A binder for this site on a PhnB-like domain-containing protein faces mixed chemistry. Small and hydrophobic side chains on strands and loops sit beside polar groups and a short, charged helical stretch. Covering such a surface means excluding water without leaving polar atoms unpaired.

Target sequence: MSSKVQPYLFFDGRAEEAAEFYKTALGAQVGAMLRYRDGPKDAGPGCGPAVINQDKIMHMALQIGDAVIMGSDGEAKGKTEFKGFGLSLNVANAAECDKTMEKLAEGGQINMPPSQTFFSERFGMVTDKFGVMWMVIAGPKE

Starting nanobody: QVQLQESGGGLVQAGGSLRLSCAASGNTSSINRMGWYRQAPGKEREFVAAIWSDGSTNYADSVKGRFTISRDNAKNTVYLQMNSLKPEDTAVYYCASLNNPYWGQGTQVTVSS

All structures and binding outcomes here were computed, not measured. Residues are numbered sequentially along each chain, without an antibody numbering scheme. Substitutions were made in the nanobody, and each mutant was compared with the baseline, the best design up to that point. The starting design could not be placed reliably on the target.

## Mutant 1: P101A

P101A, in CDR3, scored below the starting design. Alanine removed proline's constraint on the backbone, but neither version had a dependable pose, so contacts could not explain the difference.

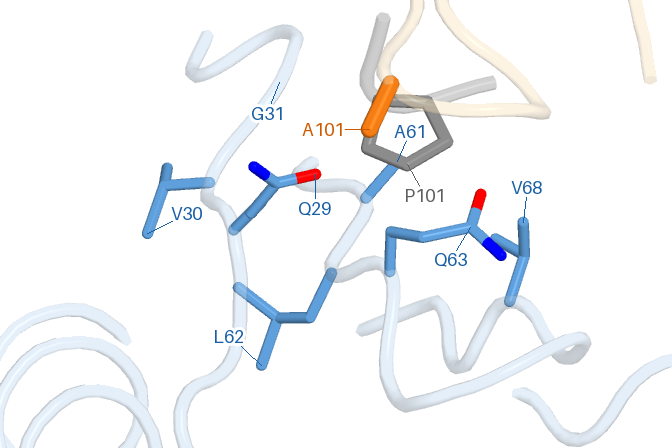
P101A near target Gln29, Ala61, Leu62 and Gln63, with the old side chain gray, the new one orange and target residues blue. Throughout, dashed lines are the polar contacts of just the one model drawn; the description keeps to bonds found in a majority of the models.

## Mutant 2: N58Y

N58Y, in CDR2, was predicted to bind more weakly. Replacing a small amide with an aromatic ring left the placement unresolved, and the starting design remained the baseline.

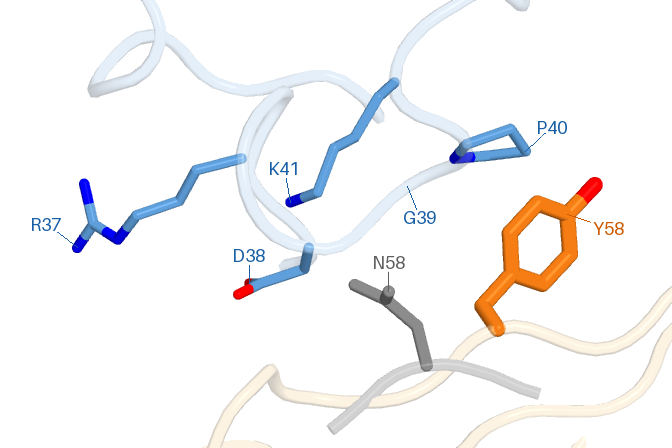
N58Y beside target Arg37, Asp38 and Gly39.

## Mutant 3: L98Y

L98Y, in CDR3, gave a predicted gain and became the baseline. A credible pose now emerged, with Tyr98 lying against target Ala32 and Leu34 and its backbone hydrogen-bonding to target His59. The flat ring may have covered this nonpolar patch better than branched leucine could.

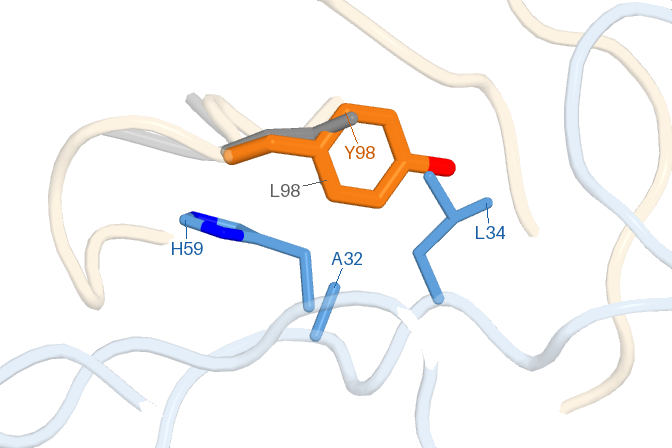
L98Y with target Ala32, Leu34 and His59.

## Mutant 4: P101A

P101A, now alongside Tyr98, scored far below the baseline. Pro101 had rested on target Ala61, Leu62, Gln63 and Val68, and with alanine the pose became uncertain. In this background, the loop may have depended on proline's rigidity or its packing.

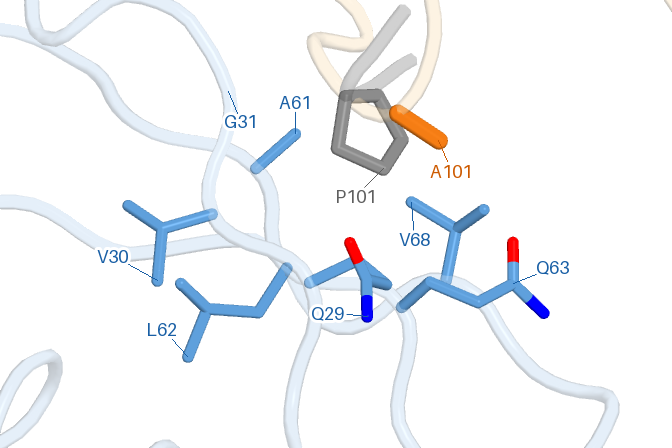
P101A overlaid on the earlier pose, near target Ala61, Leu62, Gln63 and Val68.

## Mutant 5: P101K

P101K brought a large predicted loss, and no reliable pose remained. Lysine gave up the same proline ring and offered a long, charged chain to an uncharged strand surface, plausibly a poor match.

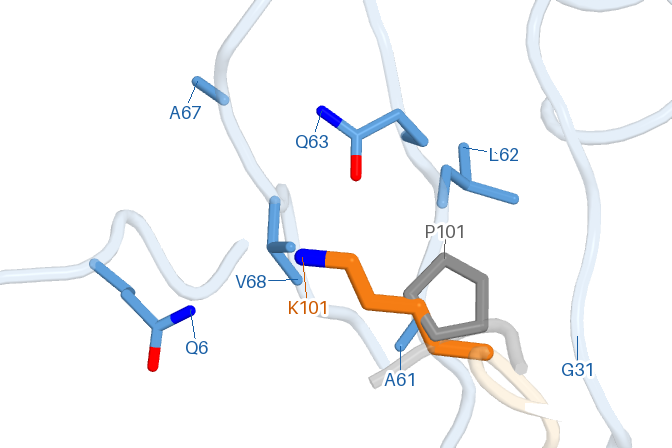
P101K overlaid on the earlier pose, near target Ala61, Leu62, Gln63 and Val68.

## Mutant 6: N99D

With N99D, in CDR3, the nanobody was predicted to bind more tightly, and the substitution was kept. Asn99 had grazed target Ala61, Val68 and Met70, while Asp99 brushed only Val68 and Met70. Binder Asn58 also lost its hydrogen bond to the backbone of target Arg37. These contacts did not explain the gain, though the added charge may have altered the loop's preferred shape.

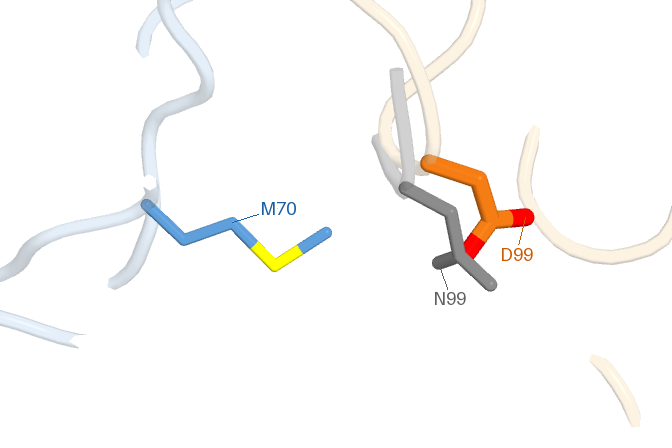
N99D beside target Met70.

## Mutant 7: Y98L

The reversion Y98L scored far below the baseline. Without the ring against target Ala32 and Leu34, the model no longer settled on a pose. Asp99 evidently could not compensate for losing tyrosine.

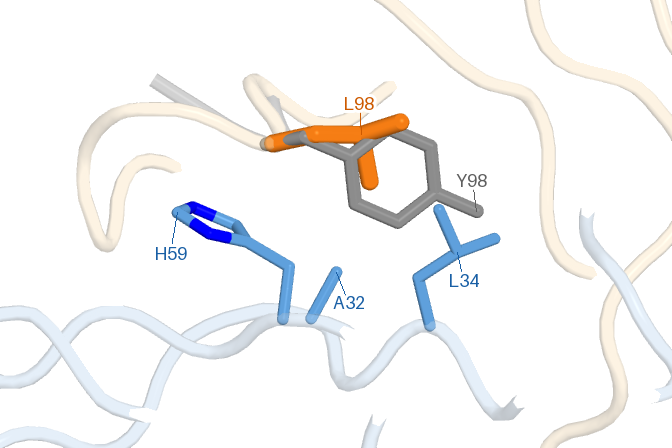
Y98L with target Ala32, Leu34 and His59.

## Mutant 8: Y98W

Y98W was predicted to bind much more weakly. Tyrosine's fit against target Ala32 and Leu34 gave way to an uncertain placement, so aromatic character alone was insufficient. The bulkier indole may have prevented the backbone from approaching target His59.

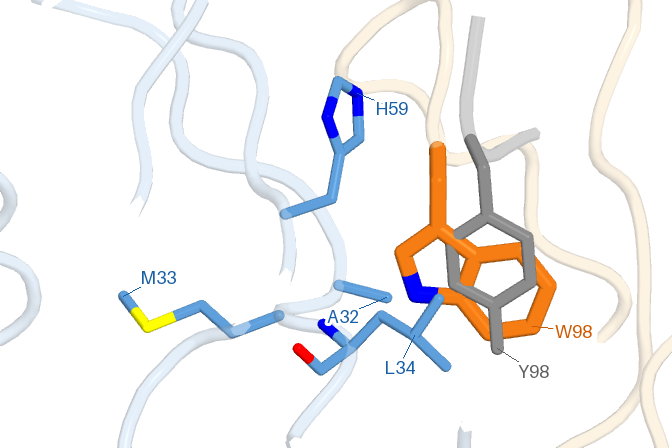
Y98W with target Ala32, Met33, Leu34 and His59.

## Mutant 9: R33Q + P101R

R33Q + P101R, in CDR1 and CDR3, produced a large predicted loss. Binder Arg33 had lightly touched target His59 and Met70, and Pro101 had covered the strand around target Leu62. The mutant had no dependable pose. Arginine at 101 echoed the lysine result, but the effects of these substitutions could not be separated.

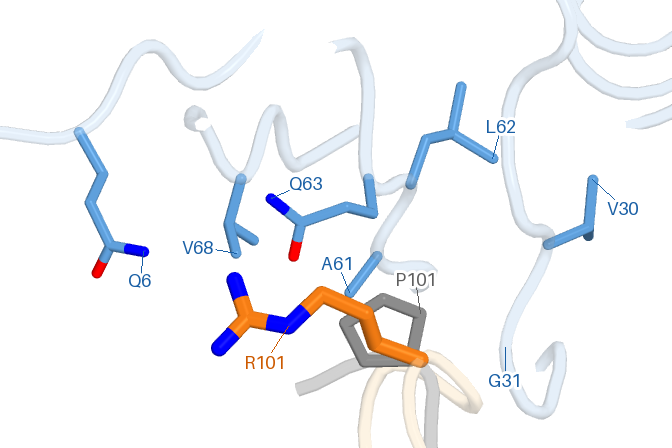
P101R overlaid on the earlier pose, near target Ala61, Leu62, Gln63 and Val68.

## Mutant 10: Y98M

Y98M fell far below the baseline in score and could not be placed with confidence. Methionine was hydrophobic enough for target Ala32 and Leu34, but flexible and without a ring. Together with leucine and tryptophan, it suggested that this patch selected for tyrosine's particular shape.

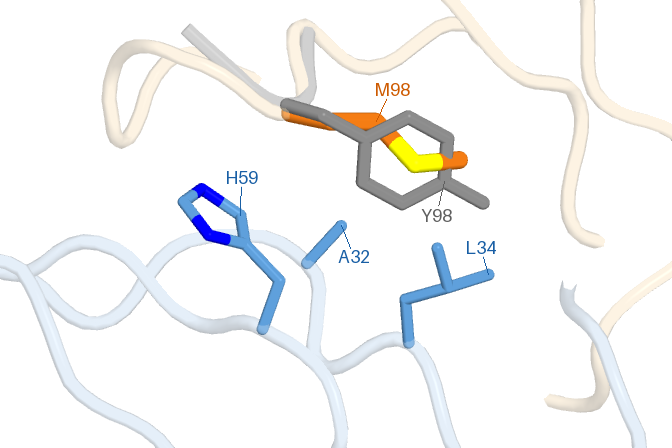
Y98M with target Ala32, Leu34 and His59.

## Mutant 11: N58R

For N58R, the prediction was weaker binding. Asn58 had hydrogen-bonded to the backbone of target Asp38 and Gly39. Arg58 bonded to the backbone of Arg37 and Gly39 instead and leaned on Asp38 and Gly39, without forming a salt bridge. Binder Arg33 also gained a hydrogen bond to target His59. The added contacts did not account for the loss, although a compact amide may simply have suited this stretch of backbone better.

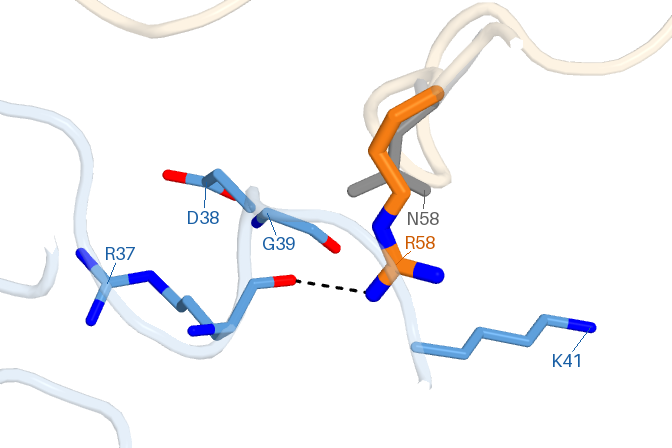
N58R with target Arg37, Asp38, Gly39 and Lys41.

## Mutant 12: P101A

P101A, this time with both Tyr98 and Asp99, scored above the baseline and was carried forward. Ala101 kept contact with target Leu62 and Gln63, gave up Ala61 and Val68, and hydrogen-bonded through its backbone to target Gln29. Unlike proline, alanine has a backbone NH and more conformational freedom, either of which could have enabled that bond. Binder Tyr98 gained packing against target His59, while binder Asn58 lost its bond to the backbone of target Asp38.

Only Asp99 distinguished this design from mutant 4, so the value of alanine depended on its neighbour in the loop.

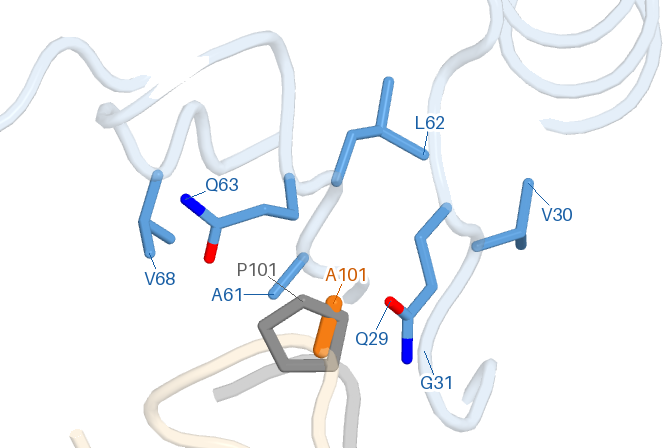
P101A with target Gln29, Leu62 and Gln63.

## Mutant 13: Y98G + Y102D

Y98G + Y102D, both in CDR3, was predicted to bind far more weakly and lacked a reliable pose. Glycine removed the ring that covered target Ala32, Leu34 and His59, while aspartate replaced a tyrosine that only skimmed target Gln29 and Gln63. Earlier results made position 98 the likelier cause, but Y102D was not tested alone.

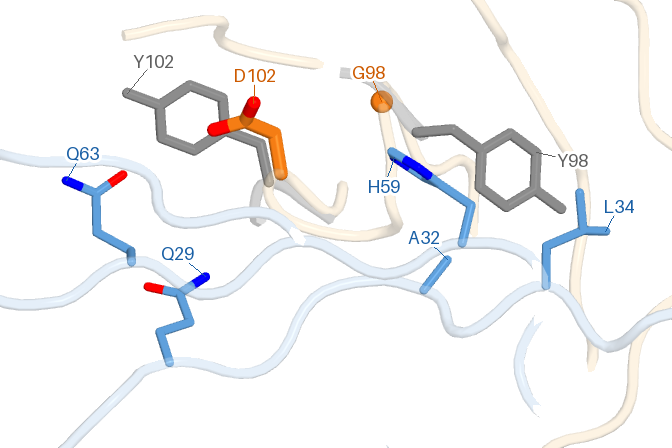
Y98G + Y102D overlaid on the earlier pose, with target Gln29, Ala32, Leu34, His59 and Gln63.

## Mutant 14: I31T

I31T, in CDR1, registered a predicted loss. Neither isoleucine nor the smaller, polar threonine touched the target consistently, and binder Asn58 actually gained hydrogen bonds to the backbone of target Arg37 and Asp38. The contacts left this result unexplained.

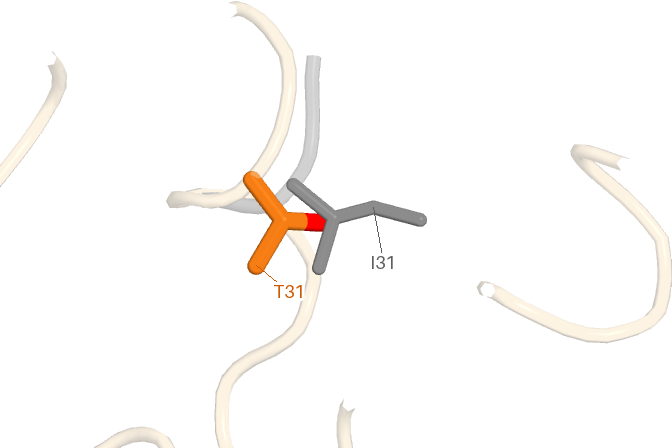
I31T, with no target residue close enough to be drawn.

## Mutant 15: W52Y + Y102A

W52Y + Y102A, in CDR2 and CDR3, scored above the baseline, and both substitutions were retained. Trp52 had lain against target Leu34 and Pro40. Tyr52 preserved that packing, extended it to Gly39 and hydrogen-bonded to the backbone of Asp38, as suits a ring tipped with a hydroxyl. Ala102 kept only a faint contact with target Gln29, losing Gln63.

Elsewhere, binder Arg33 took up packing against target His59 as Tyr98 relinquished it, and binder Asn58 regained its bond to the backbone of target Asp38. Tyr52 offered the more visible explanation, but neither substitution was isolated.

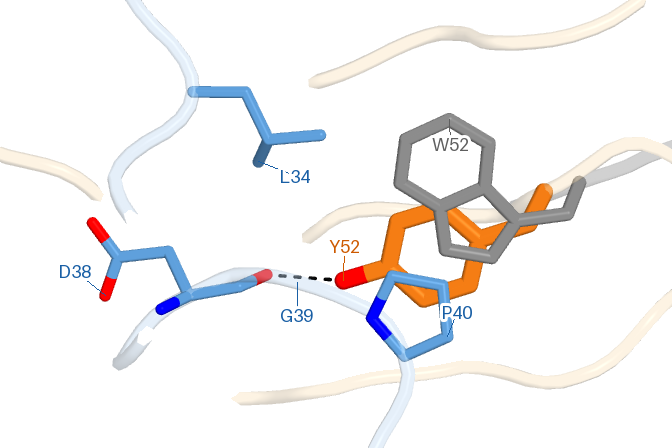
W52Y with target Leu34, Asp38, Gly39 and Pro40.

## Mutant 16: N58D

N58D led to a large predicted loss, with no trustworthy pose. Asn58 had rested against target Asp38 and hydrogen-bonded to the backbone of Arg37, Asp38 and Gly39. Aspartate is similar in size, but its side chain cannot donate hydrogen bonds to backbone carbonyls, and its charge may have been repelled by Asp38.

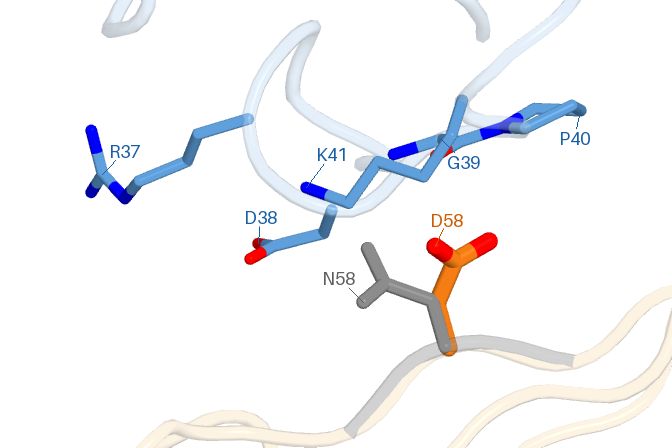
N58D overlaid on the earlier pose, near target Arg37, Asp38 and Gly39.

## What the predictions favored

The best design was mutant 15, carrying W52Y + L98Y + N99D + P101A + Y102A. It scored far above the starting nanobody, and its modelled interface was moderately confident.

Final sequence: QVQLQESGGGLVQAGGSLRLSCAASGNTSSINRMGWYRQAPGKEREFVAAIYSDGSTNYADSVKGRFTISRDNAKNTVYLQMNSLKPEDTAVYYCASYDNAAWGQGTQVTVSS

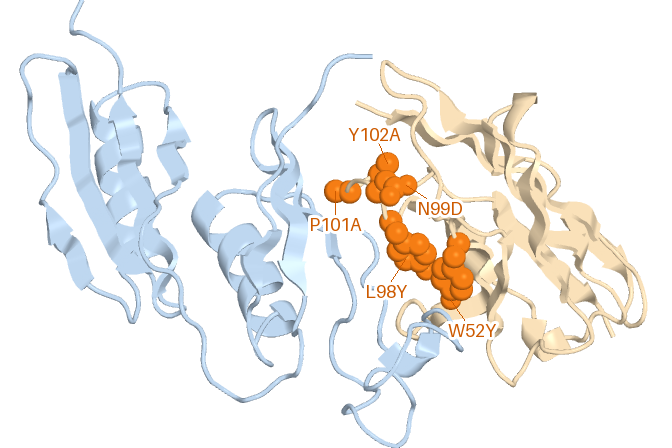
The final complex, with the target pale blue, the binder pale orange and side chains that differ from the start as orange spheres.

The predictions favored tyrosine at binder position 98, covering target Ala32 and Leu34 with its backbone bonded to His59. Along target Arg37 to Pro40, they favored neutral groups able to hydrogen-bond to the backbone: Asn58 and, less certainly, Tyr52, which arrived together with Ala102. Near target Gln29, Leu62 and Gln63, a compact residue suited position 101, with alanine beating proline only once Asp99 was present.

Binder Arg33 supported the interface at target His59. The framework also took part, though it was never varied: Tyr37 met target Ala32, Phe47 met Asp38, and Trp103 covered Gly31 and Ala32 while bonding to the backbone of Val30.

The predictions argued against leucine, methionine or tryptophan at 98, charged residues at 58, long basic chains at 101 and threonine at 31. Extra contacts alone did not ensure a predicted gain, and a substitution's value could reverse when a neighbouring residue changed.